Swapping Side Chains on a Nanobody Against a Tick Protein

The surface this nanobody covers is mostly loops, with a little strand and helix, on a phosphatidylethanolamine binding protein from hard ticks (Ixodidae).

Target: MGSPFEEQHVIPDVIDEVPPHTLRDGFLEERLQRSRRYSAVGAPTAACTEATRAGLSSIRTICVFCRAHPDAPSRENPRYREWHHWLVVNVPGTTVANGEILSEYIGACPPRGTGLHRYVIVVYKQPERLTCDEKRLTAHSGERRCNFKIRDFAKKYHLGAPVSANFYLAEYDEHVPKIYDQLSGD

Starting nanobody: QVQLVESGGGLVQAGGSLRLSCAASGFTFDVWRMEWYRQAPGKEREGEEVAAISGHGTRYADSVKGRFTISRDNAKNTVYLQMNSLKPEDTAVYYCNVQTFSPKKGFPEYWGQGTQVTVSA

All structures and outcomes here come from computation, not experiment. Numbering runs sequentially along each chain, without an antibody scheme. Each step alters the reference, the best binder so far. Swapped residues are always the binder's, and the residues they contact are the target's.

Problem: Val31 in CDR1 has no steady contact. Does V31F leave predicted affinity intact?

Solution: It actually increases, and this becomes the reference. Phe31 packs on Pro73, Asn77 and Arg79, probably because the ring reaches farther than valine. The binder's Trp32 trades Pro111 and Thr114 for Tyr80, its Gln99 gains a hydrogen bond to Arg112's backbone, and its Asp30 loses one to Tyr80.

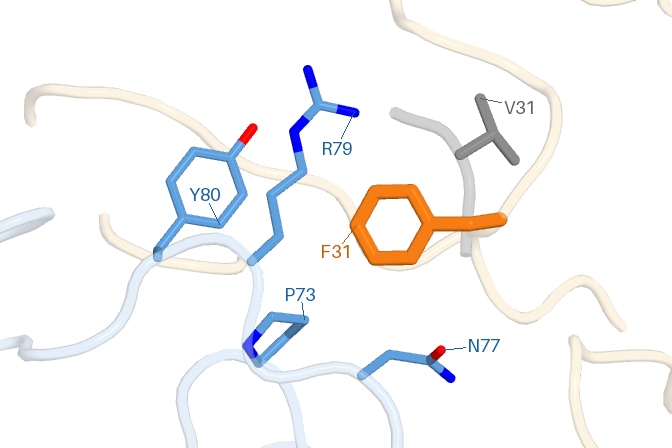
V31F by Pro73, Asn77, Arg79 and Tyr80, with the old side chain gray, the new one orange and target residues blue. Dashes in these pictures mark polar contacts in a single prediction; the text follows the consensus of the predictions, so the two can differ.

Problem: Pro108 in CDR3 grazes Tyr180. Is P108F likely to reinforce the interaction?

Solution: No, it is likely much undermined. No reliable binding arrangement emerges, which so slight a contact cannot explain.

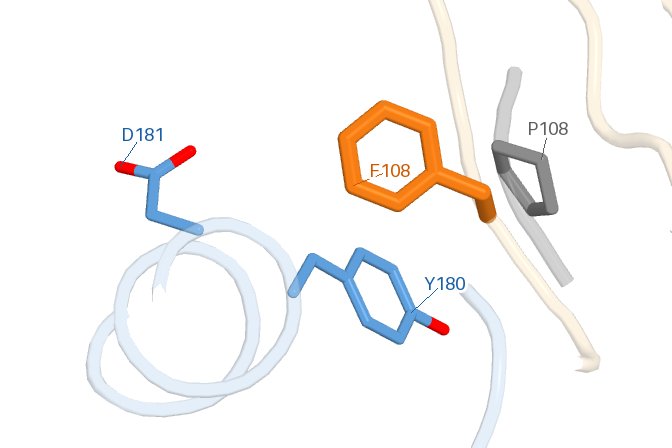
P108F beside the target's Tyr180 and Asp181.

Problem: Glu109 in CDR3 forms a salt bridge with Arg112. Could E109R tighten the modelled hold?

Solution: No, it is far looser, with no dependable pose. Two positive charges presumably repel where opposite ones attracted.

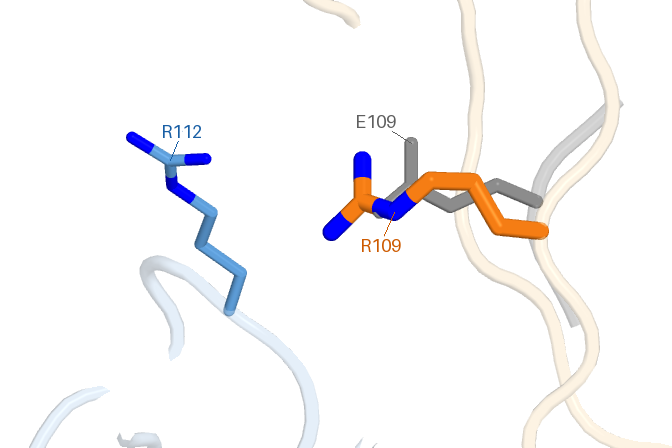
E109R beside the target's Arg112.

Problem: Does P108T, at the proline brushing Tyr180, leave predicted affinity intact?

Solution: No, it drops sharply, and the binder's placement is uncertain. Small threonine fares like bulky phenylalanine, suggesting that proline's rigid backbone shapes the loop.

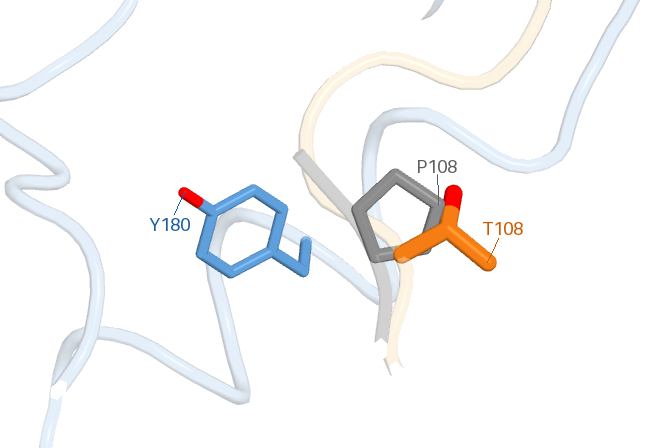
P108T overlaid near the target's Tyr180.

Problem: In CDR3, Ser102 has no steady partner and Gly106 only skims Tyr180. Is S102H/G106M likely to reinforce the interaction?

Solution: Yes, likely so, and both swaps enter the reference. Met106 packs on Trp83, Cys109 and Tyr180, His102 grazes Gly185, and the binder's Phe107 leaves Trp83. Methionine plausibly fills a hydrophobic space, though neither swap is tested alone.

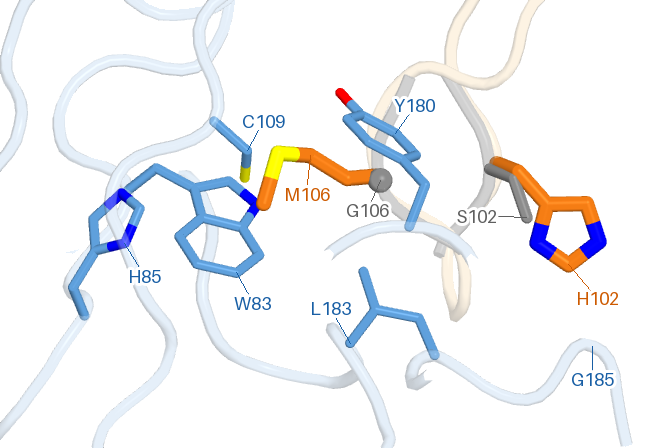
S102H/G106M among the target's Trp83, His85, Cys109, Tyr180, Leu183 and Gly185.

Problem: Phe101 in CDR3 rests on Tyr80 and Cys146. Could F101Q tighten the modelled hold?

Solution: No, it loosens. Gln101 keeps Tyr80 but loses Cys146, despite a new backbone hydrogen bond from the binder's Phe107 to Tyr180. A polar amide probably suits this greasy patch less well.

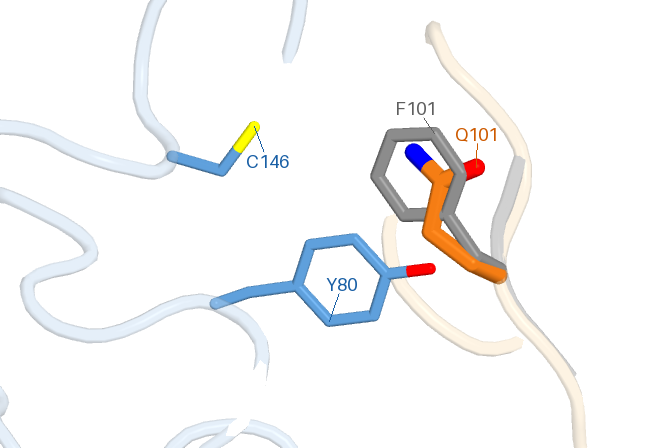
F101Q with the target's Tyr80 and Cys146.

Problem: Phe107 in CDR3 lies against Ala72, Pro73, Tyr80 and Pro111. Does F107V leave predicted affinity intact?

Solution: No, it falls steeply, with no convincing complex. Valine is probably too small to span those residues.

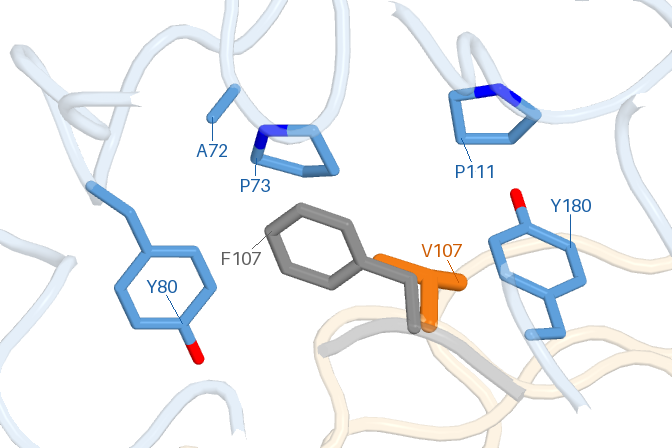
F107V amid the target's Ala72, Pro73, Tyr80, Pro111 and Tyr180.

Problem: Lys104 in CDR3 makes a backbone-to-backbone hydrogen bond with Gly142 and packs on Glu143 and Gly185. Is K104I likely to reinforce the interaction?

Solution: No, it is likely left as is, and the reference stands. Ile104 packs on Ser141 instead and keeps the backbone bond, so the charge seems dispensable.

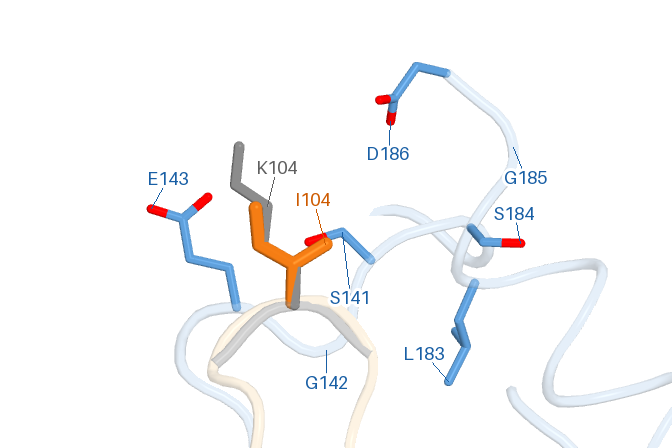
K104I near the target's Ser141 to Glu143 and Leu183 to Asp186.

Problem: Phe31 covers Pro73, Asn77 and Arg79, while Phe101 covers Tyr80 and Cys146. Could F31M/F101M tighten the modelled hold?

Solution: No, it stays similar, and neither swap is kept. Hydrophobic Met101 retains both partners, while Met31 has no steady one. The binder's Asp30 gains a salt bridge with Arg79 and a hydrogen bond to Tyr80, perhaps compensating.

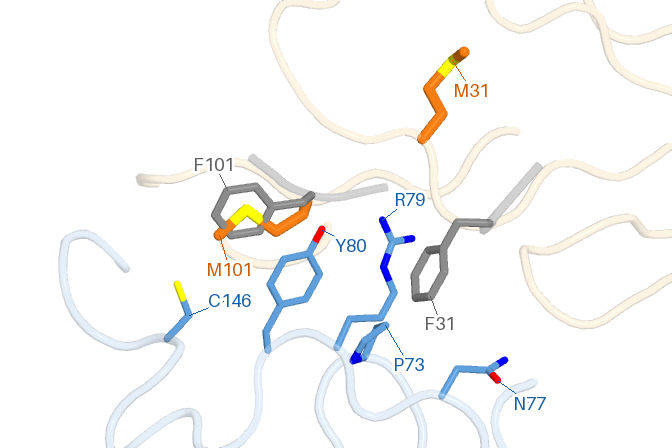
F31M/F101M with the target's Pro73, Asn77, Arg79, Tyr80 and Cys146.

Problem: Lys104 contacts Gly142, Glu143 and Gly185, and Phe107 contacts Ala72, Pro73, Tyr80 and Pro111. Does K104R/F107P leave predicted affinity intact?

Solution: No, it drops heavily, without a trustworthy pose. Losing the aromatic ring is the likelier cause, given F107V, but the swaps are not separated.

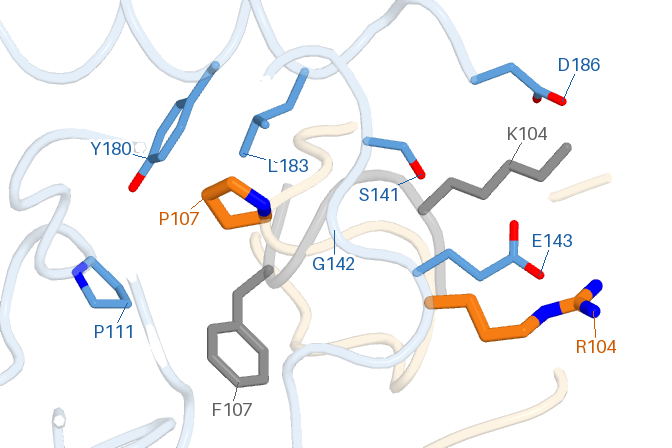
K104R/F107P near the target's Pro111, Ser141 to Glu143, Tyr180, Leu183 and Asp186.

Problem: Pro103 in CDR3 hydrogen-bonds to Glu143, backbone to backbone. Is P103A likely to reinforce the interaction?

Solution: No, it is likely unchanged, so proline stays. Ala103 makes the same bond, which apparently does not need the ring.

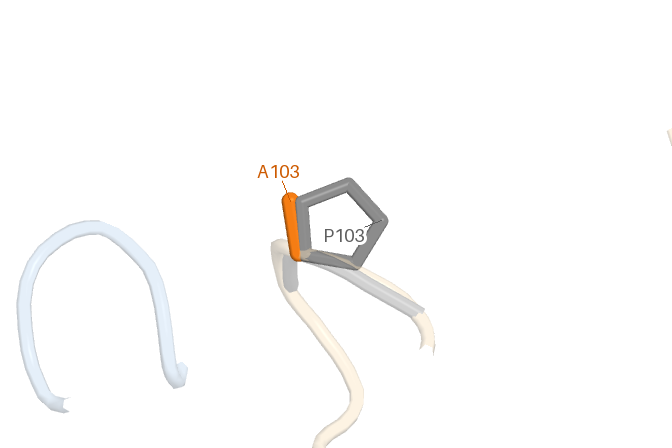
P103A, with no target residue close enough to draw.

Problem: Could F107W, at the ring touching Ala72, Pro73, Tyr80 and Pro111, tighten the modelled hold?

Solution: No, it stays similar, and phenylalanine remains. Trp107 keeps those partners and adds Trp83. Either aromatic ring seems sufficient.

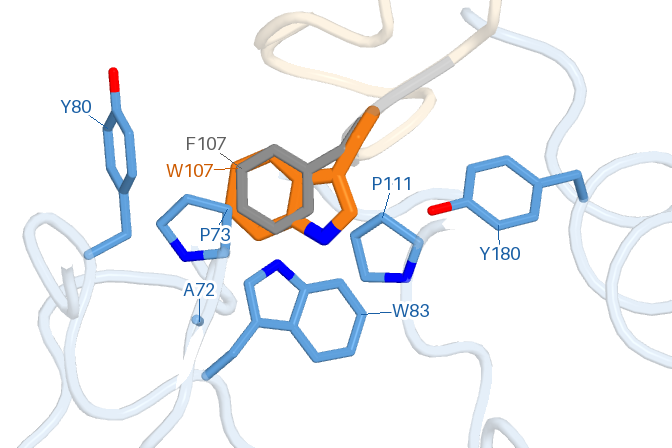
F107W amid the target's Ala72, Pro73, Tyr80, Trp83, Pro111 and Tyr180.

Problem: Does P103K, where the backbone bonds to Glu143, leave predicted affinity intact?

Solution: Yes, it is intact, though the reference is unchanged. Lys103 keeps the bond but forms no salt bridge with Glu143, so its charge appears to add little.

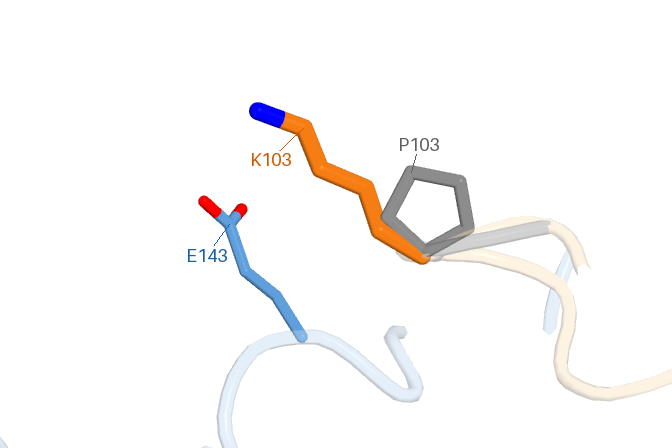
P103K beside the target's Glu143.

Problem: Is P108W, at the proline lightly touching Tyr180, likely to reinforce the interaction?

Solution: No, it is likely badly undermined, and the binder finds no clear position. This again points to a structural role for proline.

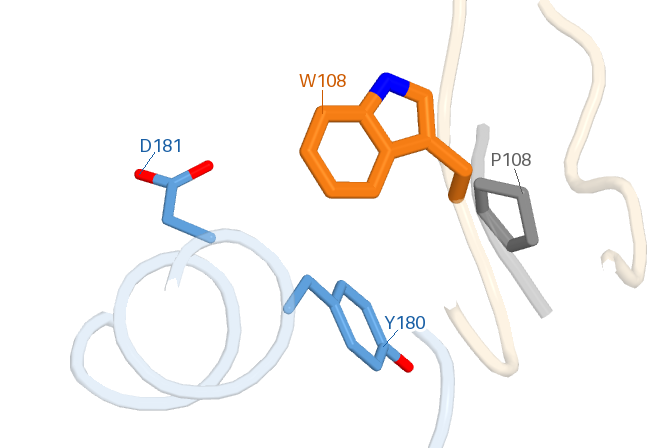
P108W beside the target's Tyr180 and Asp181.

Problem: Could P103G, at the backbone link to Glu143, tighten the modelled hold?

Solution: No, it is much looser, with no credible pose. Since alanine and lysine are tolerated, glycine may make the loop too flexible.

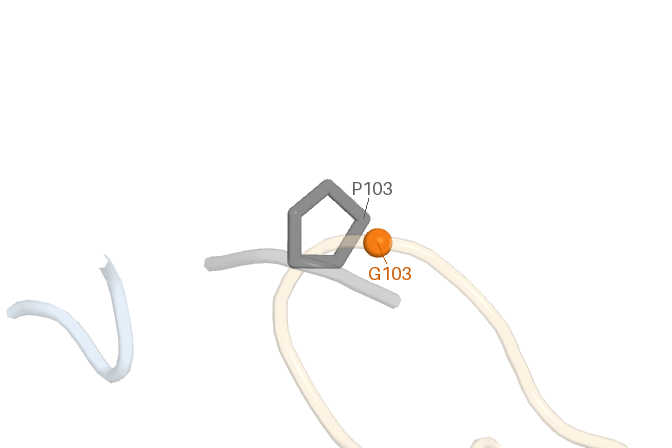
P103G overlaid, with no target residue near enough to show.

Problem: Phe107 still meets Ala72, Pro73, Tyr80 and Pro111. Does F107I leave predicted affinity intact?

Solution: No, it plunges, and the complex is poorly defined. Hydrophobicity alone seems insufficient, as branched side chains lack a ring's broad, flat face.

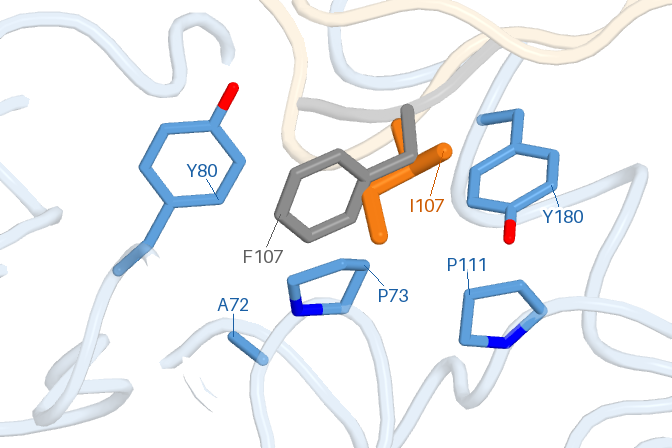
F107I amid the target's Ala72, Pro73, Tyr80, Pro111 and Tyr180.

Problem: Gln99 in CDR3 packs on Pro111 and hydrogen-bonds to Arg112's backbone, while Met106 sits on Trp83, Cys109 and Tyr180. Is Q99D/M106G likely to reinforce the interaction?

Solution: No, it is likely severely undermined, with no reliable placement. Glycine removes the packing side chain, and aspartate may be unable to make glutamine's bond. Earlier designs manage with Gly106, which casts suspicion on Q99D without isolating it.

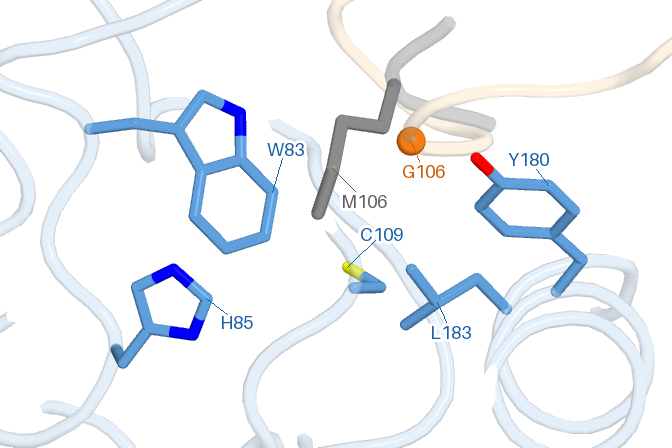
M106G near the target's Trp83, His85, Cys109, Tyr180 and Leu183.

Problem: Glu109 pairs with Arg112. Could E109D tighten the modelled hold?

Solution: Yes, it tightens, and this becomes the reference. Asp109 keeps the salt bridge, and the binder's Gln99 now also packs on Arg112. The shorter acid may seat the arginine more snugly.

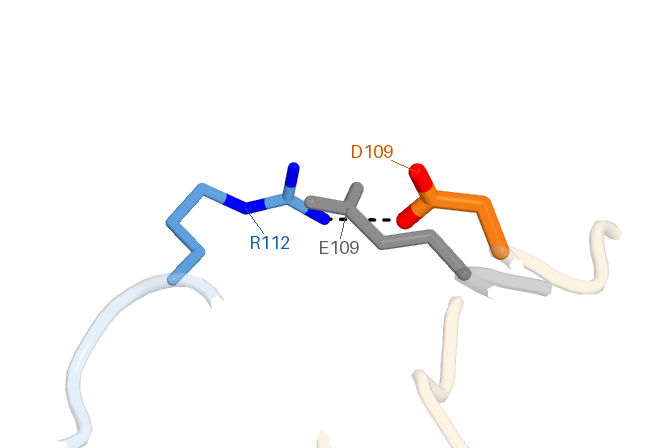
E109D beside the target's Arg112.

The best design overall carries V31F/S102H/G106M/E109D. It is predicted to bind far better than the start, with moderate confidence in its interface.

Final nanobody: QVQLVESGGGLVQAGGSLRLSCAASGFTFDFWRMEWYRQAPGKEREGEEVAAISGHGTRYADSVKGRFTISRDNAKNTVYLQMNSLKPEDTAVYYCNVQTFHPKKMFPDYWGQGTQVTVSA

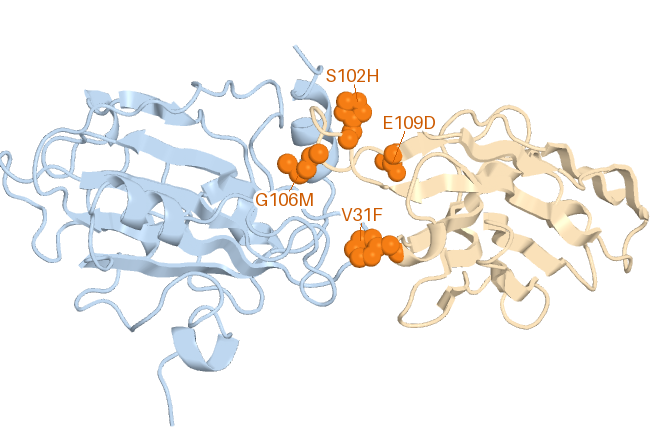
The final complex, with the target pale blue, the binder pale orange and changed side chains as orange spheres.

For this target, the predictions favor an acid at binder position 109, preferably aspartate, facing the target's Arg112, which the binder's Glu35, Tyr37, Asn97 and Gln99 also engage. They favor an aromatic ring at 107 against the target's Pro73, Tyr80 and Pro111, and a hydrophobic residue at 101 over Tyr80 and Cys146. Phenylalanine at 31 is preferred to valine, and methionine at 106 is favored together with histidine at 102.

Binder positions 103 and 104 hydrogen-bond through their backbones and tolerate some variety. The predictions argue against glycine at 103, polar glutamine at 101, branched aliphatic residues at 107, a positive charge at 109, and replacing Pro108.